The target is the transcriptional regulator MraZ from Bacillota: MFFGEYRHNMDTKGRLSIPSKMRNQCGSLVYVTRGNEGCLNVYNEEGWNAYYQGLAQLSQRKKEARKFLRLVQSKTHDIEFDKTGRINIPADLRSLAGLEKECVIIGVGDHMEIWNQQKWESYYEENDADFDELSEMLEEE

The starting antibody Fv, with heavy (H:) and light (L:) chains each numbered sequentially: VH: QITLKESGPTLVKPTQTLTLTCTVSGFSLTDLGVHWIRQPPGKALEWLGVIYYNDEKDYNAAFMSRLTITKDNSKNQVVLTMNNMDPVDTATYYCARIADSHLGLEYWGQGTLVTVSS VL: DIQMTQSPSSLSASVGDRVTITCKASQDDSDSIAWYQQKPGKAPKLLIYDLDNLQTGVPDRFSGSGYGTDFTFTISSLQPEDIATYFCQQSSDTSYTFGQGTKLEIK

In silico complex, binder last:
């Protein structure tokens, strides 16, 4: 279970330290792919397999799901941790997420997300005021 | 609270083997590794080597022929073994760990002075 | 292994002076550059990491910069408590190499 918020800097070669509490829930590698709202999604093997299988099943029936699966899968990388606990984020993924030196790593349950720090702070600030409203909407099913 | 503490003999005779133990607290050796650094009196810091969280090791080339670093994760201990000690090896020996988010050595032990003399 | 050549070996300056210490790497292959302060009888203290990032709790009169093989550490306005020996360090895939140190004294 991934949770919490960690502020880490990416080096000039695109390497980012993953918090040990999160890394301990992974094997020797993670799957990194494009996320929503301009972040990267980071999965351990179990989380990736569940995510992929859900999309693959939908793509058999829905053209839009196939299009989405192609956009996601073509930019997915399996990345090994180095001996200091860092992952080297490929340039294409750094560009897609607008990653710069200052990054934020958050846990969202079954996976992690990597955000540009300023973008994350803007996202959180814009949505923080709506906390109670969002909670009430989810209860109304 | 993260701490590191060096322990072992403070006096070693020439040709003997030095064994130092670094005991860590506040983190697991399966999370991050430990470096060994020494400093001869009044001289520069000399990096000796590191054992990483995954049991990989790197050694300073100048010392690698007589240097061994091992660890016991369950005891929170990292052990430095240096063979064939010489008076020039008289130094304060430190263990240290990198930060959580970068490669700078943020956490240091207090150091232990090892004197090599007959 | 990458060698770090640090200069000067000693430096004497007045309170309020701008102090500059340099390190030169033997190869352009370092992953990270750090700077440490060491006072007599104490372990080194990290000041700057990853070339130009200030460690938490370190005053902003300290800074780092550099490019390629040439690195600079600066104290913008020297204070009495800054009397210490300063070390640069590179880290690479297989080694962590320190400079020889610069002993800083107040005139």
């Amino acid at each position: 279970m991934f949770f919490g918020e960690y502020r880490h800097n990416m080096d000039t070669k695109g390497r980012l330290s993953i918090p040990s509490k999160m890394r301990n829930q992974c094997g020797s590698l993670v799957y990194v792919t494009r996320g929503n709202e301009g972040c990267l999604n980071v999965y351990n093997e179990e989380g990736w397999n569940a995510y992929y299988q859900g999309l693959a099943q939908l793509s058999q029936r829905k053209k839009e799901a196939r299009k989405f699966l192609r956009l996601v899968q073509s930019k997915t990388h399996d990345i090994e941790f180095d001996k200091t606990g860092r992952i080297n984020i490929p340039a294409d993924l750094r560009s897609l997420a607008g990653l710069e030196k200052e990054c934020v790593i958050i846990g969202v349950g079954d996976h992690m997300e990597i955000w540009n720090q300023q973008k994350w702070e803007s996202y959180y600030e814009e949505n923080d005021a709506d906390f109670d409203e969002l909670s009430e909407m989810l209860e109304e099913e | 609270q993260i701490t590191l503490k060096e322990s072992g003999p403070t006096l070693v005779k020439p040709t003997q083997t030095l064994t130092l133990t670094c005991t860590v607290s506040g983190f697991s050796l399966t999370d991050l590794g430990v470096h060994w650094i020494r400093q001869p009196p009044g001289k520069a810091l000399e990096w000796l080597g590191v054992i990483y969280y995954n049991d990989e090791k790197d050694y300073n080339a100048a010392f690698m022929s007589r240097l061994t670093i091992t660890k016991d994760n369950s005891k929170n201990q990292v052990v430095l073994t240096m063979n064939n000690m010489d008076p020039v090896d008289t130094a304060t020996y430190y263990c240290a760990r990198i930060a959580d988010s970068h490669l700078g050595l943020e956490y240091w032990g207090q150091g232990t002075l090892v004197t090599v003399s007959s | 292994d990458i060698q770090m050549t640090q200069s000067p070996s000693s430096l004497s300056a007045s309170v309020g002076d701008r102090v500059t210490i340099t390190c030169k790497a033997s190869q352009d292959d370092s992953d990270s550059i750090a700077w440490y302060q060491q006072k007599p009888g104490k372990a080194p203290k990290l000041l700057i990491y990853d070339l130009d990032n200030l460690q938490t709790g370190v005053p902003d009169r300290f800074s780092g910069s550099g490019y390629g093989t040439d690195f600079t550490f600066t104290i913008s306005s020297l204070q009495p408590e800054d009397i210490a020996t300063y070390f640069c360090q590179q880290s690479s895939d297989t080694s962590y190499t320190f400079g020889q140190g610069t002993k800083l004294e107040i005139k």

All structures and outcomes described here are computed, and none rests on a binding measurement.

H:S101R + H:L103R + L:D29R ranks far worse than the starting design, which serves as the reference until a mutant outranks it. In the reference, H:Ser101 of CDR-H3 rests against target His8, nearby H:Leu103 lies against target Thr84 and Arg86, and L:Asp29 of CDR-L1 just reaches target Lys13. The mutant cannot be placed reliably on the target, so its contacts are unknown. Adding arginines opposite a surface that already carries lysine and arginine plausibly causes repulsion and crowding, but this mutant alone cannot show which mutation is responsible.

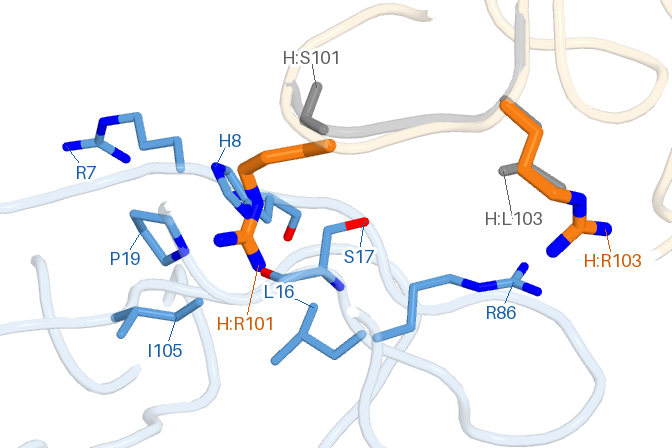
H:S101R and H:L103R laid onto the reference pose near target His8, Ser17 and Arg86, with old side chains in gray, new ones in orange and target residues in blue. In every panel, a dashed line is a polar contact in that particular model; the text follows the consensus of the predictions, so the two can differ.

H:D58G is predicted to be tolerated, ranking about level with the reference, which stays unchanged. H:Asp58 in CDR-H2 forms a salt bridge with target Lys83, whereas glycine has no side chain and keeps no lasting contact. The bridge apparently contributes little on balance, perhaps because pairing the charges only just repays the cost of taking water away from them.

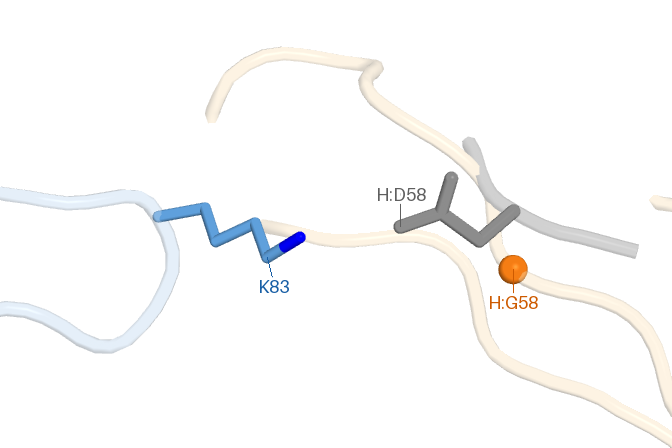
H:D58G beside target Lys83.

With H:D31Q the ranking hardly moves, and the mutation is not carried forward. H:Asp31 in CDR-H1 sits against target Ser20, hydrogen-bonds to target Asn24 and uses its backbone to bond to target Arg23. Glutamine preserves the hydrogen bonds and shifts its packing to Asn24. Elsewhere, H:Asp100 gains packing against target Pro19 and hydrogen bonds to Ser20, while L:Asp31 stops packing against target Arg15. These rearrangements bring no net benefit, and the negative charge of H:Asp31 seems dispensable.

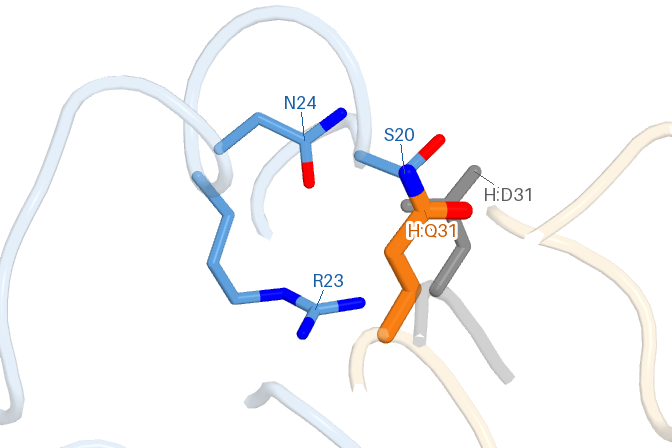
H:D31Q with target Ser20, Arg23 and Asn24.

H:Y53S is predicted to be severely damaging. In the reference, H:Tyr53 of CDR-H2 lies against target Arg23 and Lys83 and hydrogen-bonds to the backbone of target Asp82. With serine, the prediction settles on no dependable complex. An aromatic ring offers a broad face to the long side chains of arginine and lysine. Serine retains a hydroxyl, but it lacks that face and is probably too short to make the same hydrogen bond.

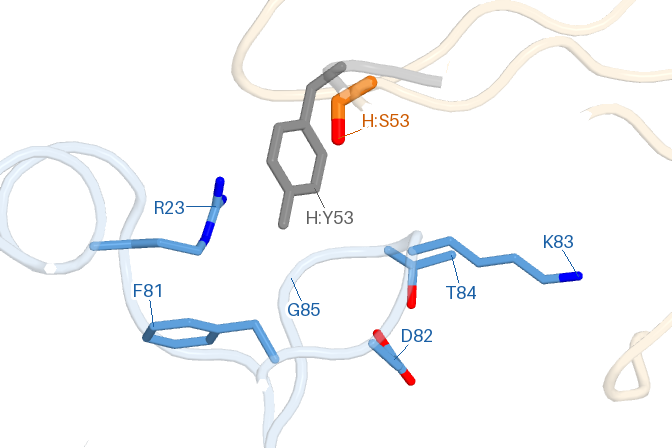
H:Y53S next to target Arg23 and the target loop from Phe81 to Gly85.

H:Y53N, at the same position, also ranks far below the reference. Again there is no trustworthy model of how the mutant sits on the target. Asparagine is larger than serine and can both donate and accept hydrogen bonds, yet it does not stand in for tyrosine. Together these mutants suggest that polarity is not enough here, and that the site needs the reach and packing surface of the ring.

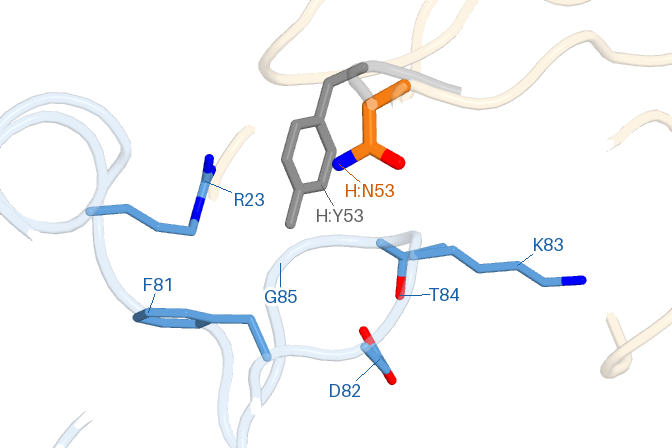
H:Y53N with target Arg23, Asp82, Lys83 and Thr84.

The combination H:E56R + H:D100L + H:S101G ranks far worse and is dropped. In the reference, H:Glu56 of CDR-H2 only grazes target Lys83, H:Asp100 of CDR-H3 lightly brushes target His8 and Ser17, and H:Ser101 leans on His8. The placement of the mutant is too uncertain for new contacts to be read. Removing two acids and adding an arginine may suit this basic surface poorly, but the effects of the individual mutations cannot be separated.

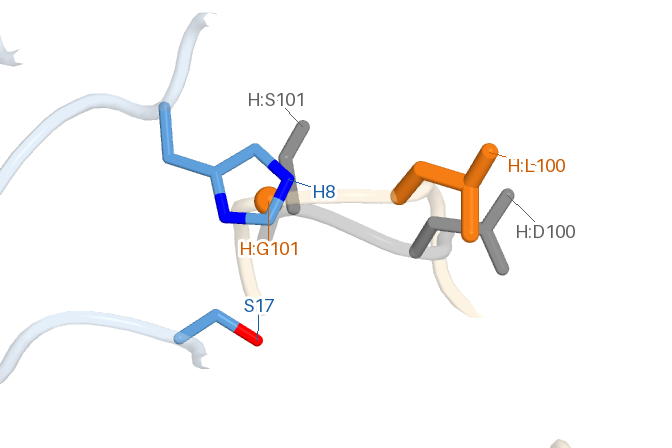
H:S101G and H:D100L near target His8 and Ser17.

H:D31N makes no appreciable difference to the ranking, so the reference keeps its aspartate. Asparagine has nearly the same shape without the charge. It retains the backbone hydrogen bond to target Arg23 and the bond to target Asn24, but loses the packing against target Ser20. H:Asp100 picks up a hydrogen bond to Ser20, and L:Asp31 again loses its packing against target Arg15. Aspartate, glutamine and asparagine all support the same hydrogen bonds at heavy position 31, which may be why they rank alike.

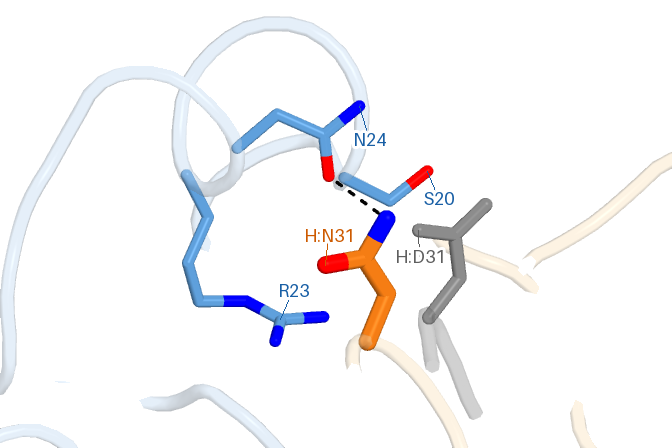
H:D31N with target Ser20, Arg23 and Asn24.

On its own, H:S101R is predicted to be strongly damaging. The small serine fits against target His8, while the arginine mutant yields no credible arrangement of the complex. This mutation is therefore enough to produce a large drop like that of the triple arginine mutant, although that does not clear its companions there. A likely reason is that a long, positive side chain is hard to accommodate beside target Arg7, His8 and Ser17.

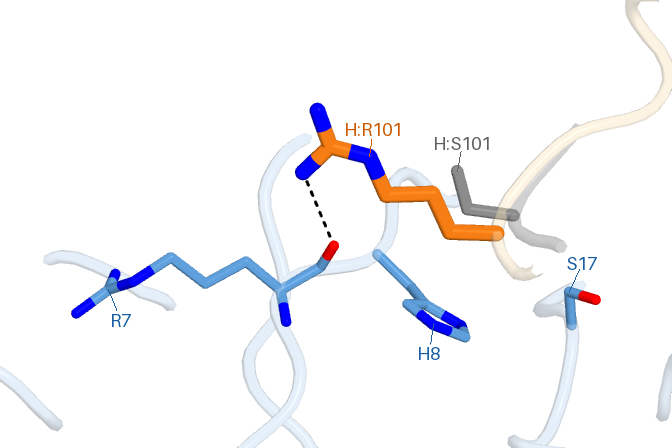
H:S101R beside target Arg7, His8 and Ser17.

H:E56W ranks worse than the reference. The glutamate makes only glancing contact with target Lys83, and tryptophan packs against that lysine, so the mutant gains contact and still falls behind. The contacts do not explain this. One possibility is that an acid near Lys83 provides a longer-range attraction worth more than the added packing.

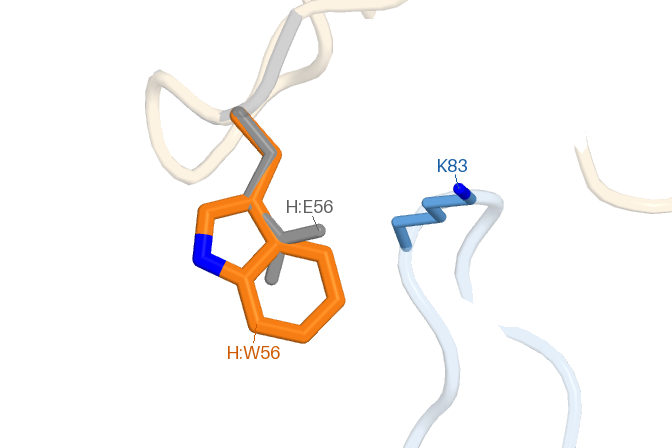
H:E56W beside target Lys83.

L:N53Y is predicted to be advantageous and becomes the reference. L:Asn53 in CDR-L2 hydrogen-bonds to target Asn9 and Lys101. Tyrosine trades those bonds for packing against both residues, and extends to target Glu102, which it contacts and hydrogen-bonds. This wider coverage may account for the gain. H:Asp100 also acquires hydrogen bonds to the side chain and backbone of target Ser20, and L:Asp31 loses its packing against target Arg15. The same shifts accompany the neutral H:D31Q, however, so they are a less likely explanation.

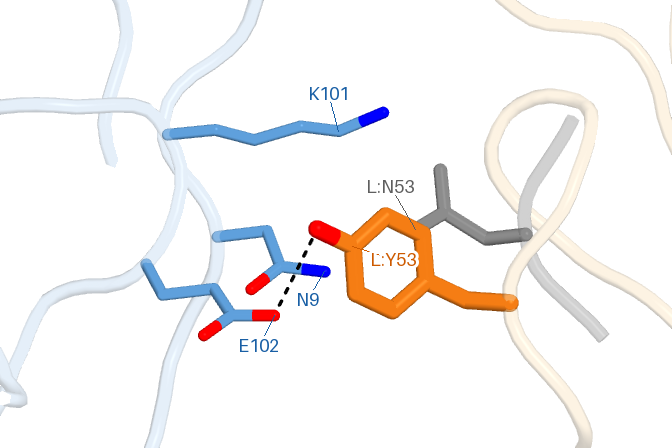
L:N53Y with target Asn9, Lys101 and Glu102.

H:T30W + H:L103Q + L:Y53T ranks better than this reference, and all three mutations are carried forward. Heavy position 30, in CDR-H1, has no persistent contact with the target as either threonine or tryptophan. In CDR-H3, H:Gln103 keeps the packing that leucine makes against target Thr84 and adds a hydrogen bond to it, as an amide can with a threonine. L:Thr53 gives up the broad contacts of tyrosine and restores a hydrogen bond to target Asn9.

Better polar pairing with Thr84 and Asn9 is a reasonable reading, but no single mutation can be credited. In particular, the result does not show that threonine outperforms tyrosine at light position 53, since the heavy-chain mutations could be offsetting a loss there.

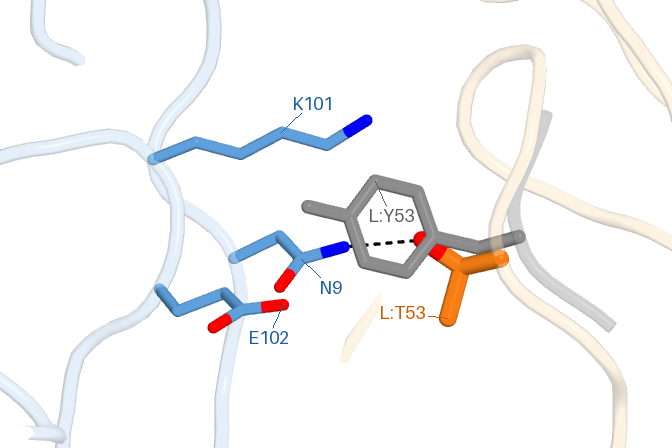
L:Y53T with target Asn9, Lys101 and Glu102.

For H:H102L the predicted damage is large, and the histidine stays. H:His102 in CDR-H3 has only marginal contact with target Ser17, whereas leucine settles against target Ser17 and Gly85. Other contacts shift as well: H:Leu32 meets target Ser20, H:Tyr53 packs against target Arg23, and L:Asp50 forms a salt bridge with target Lys101. Within CDR-H3, however, H:Ile98 loses target Thr84, and H:Asp100 loses both its packing against target Pro19 and its hydrogen bond to the Ser20 backbone. Histidine may help hold the loop in shape, a role that its slight direct contact would not reveal.

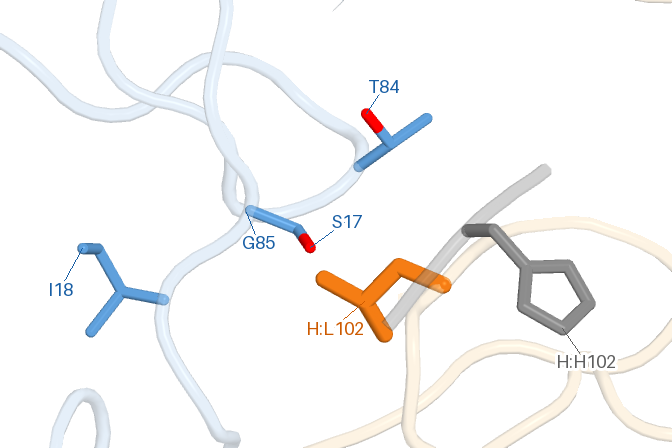
H:H102L among target Ser17, Ile18, Thr84 and Gly85.

H:S101G alone ranks better and is adopted into the reference. Serine packs against target His8, while glycine only skims His8 and target Ser17. H:Asp31 regains its packing against target Ser20, and H:Ile98 loses its contact with target Thr84, so that loss is unlikely by itself to explain the H:H102L result. Removing the side chain may relieve crowding or permit a more favorable backbone conformation, and a tight site would also fit the result with arginine. The drop seen with H:E56R + H:D100L + H:S101G now points toward its other mutations, though the background differs.

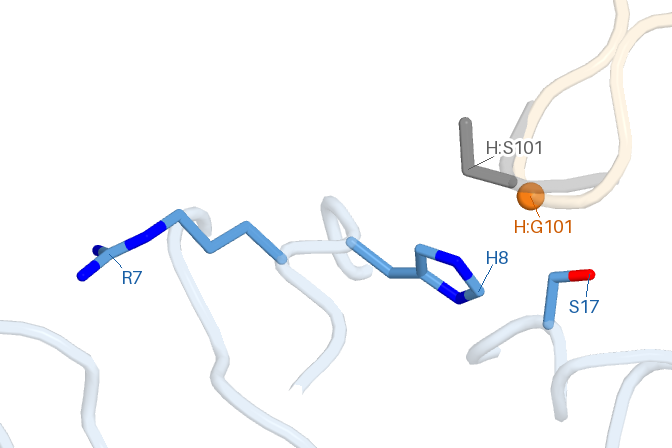
H:S101G beside target Arg7, His8 and Ser17.

H:E56S + H:G101P + L:D93I ranks far worse, leaving the reference as it is. H:Ser56 still contacts target Lys83, as the glutamate does in this reference, and H:Pro101 presses against target His8 more closely than glycine. In CDR-L3, L:Ile93 keeps the backbone hydrogen bond to Lys83 but cannot form the aspartate's salt bridge with target Arg15. H:Asp100 loses its packing against target Pro19 and Ser20, and L:Asp50 its hydrogen bond to target Asn9. New contacts from H:Tyr53 to target Arg23 and from L:Thr53 to target Lys101 do not compensate. The lost negative charges and a rigid proline in CDR-H3 are both plausible causes, and this mutant does not distinguish them.

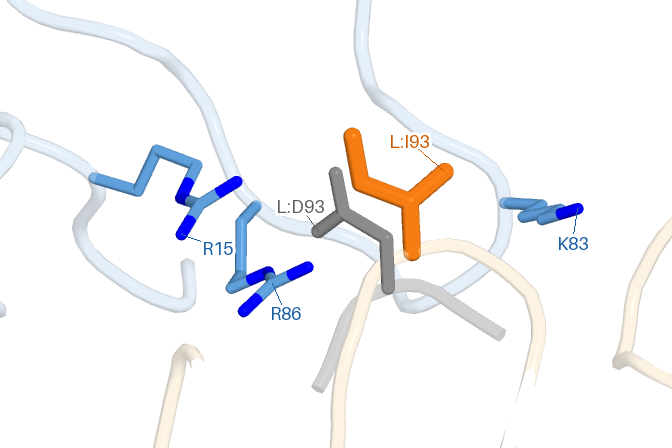
L:D93I with target Arg15, Lys83 and Arg86.

The best design overall carries H:T30W + H:S101G + H:L103Q + L:N53T relative to the start, ranks far better than it, and has a confidently predicted interface: VH: QITLKESGPTLVKPTQTLTLTCTVSGFSLWDLGVHWIRQPPGKALEWLGVIYYNDEKDYNAAFMSRLTITKDNSKNQVVLTMNNMDPVDTATYYCARIADGHQGLEYWGQGTLVTVSS VL: DIQMTQSPSSLSASVGDRVTITCKASQDDSDSIAWYQQKPGKAPKLLIYDLDTLQTGVPDRFSGSGYGTDFTFTISSLQPEDIATYFCQQSSDTSYTFGQGTKLEIK

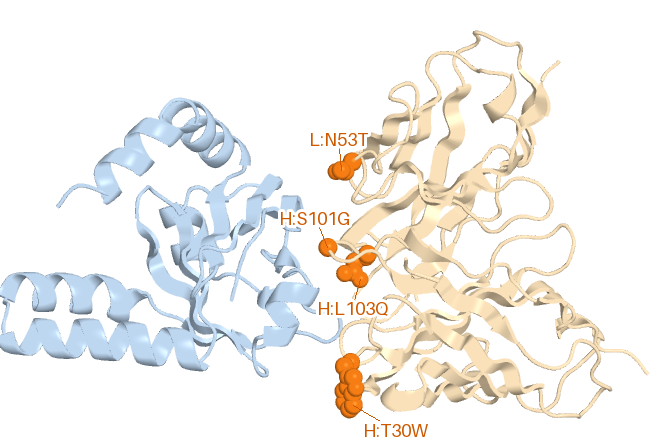
The whole final complex, with the target in pale blue, the binder in pale orange and the side chains that differ from the start as orange spheres.

Against MraZ, the predictions favor a binder that surrounds the target's Asp82 to Thr84 loop with aromatic and polar side chains. H:Tyr52 and H:Tyr53 pack against Lys83 and Thr84, H:Tyr53 bonds to the Asp82 backbone, and H:Gln103 bonds to Thr84. H:Asn54, H:Glu56, H:Asp58 and the backbone of L:Asp93 also meet Lys83, although the H:Asp58 side chain appears expendable. In CDR-H3, the preferred arrangement has H:Asp100 against target Pro19 and Ser20, followed by glycine and histidine. Heavy position 31 accepts an acid or an amide opposite target Arg23 and Asn24.

On the light chain, the favored design sets acids against the target's basic residues: L:Asp31 with Lys13 and Arg15, L:Asp93 with Arg15, and L:Asp52 with Lys101. L:Asp50 and light position 53 engage target Asn9. At that position, tyrosine is predicted to be advantageous by itself, while threonine is supported only in combination. The predictions argue against small polar replacements for H:Tyr53, arginine at heavy position 101, leucine in place of H:His102 and tryptophan in place of H:Glu56. With less certainty, because the evidence comes from combined mutations, they also discourage proline at heavy position 101 and the removal of several acids at once from the surface facing the target.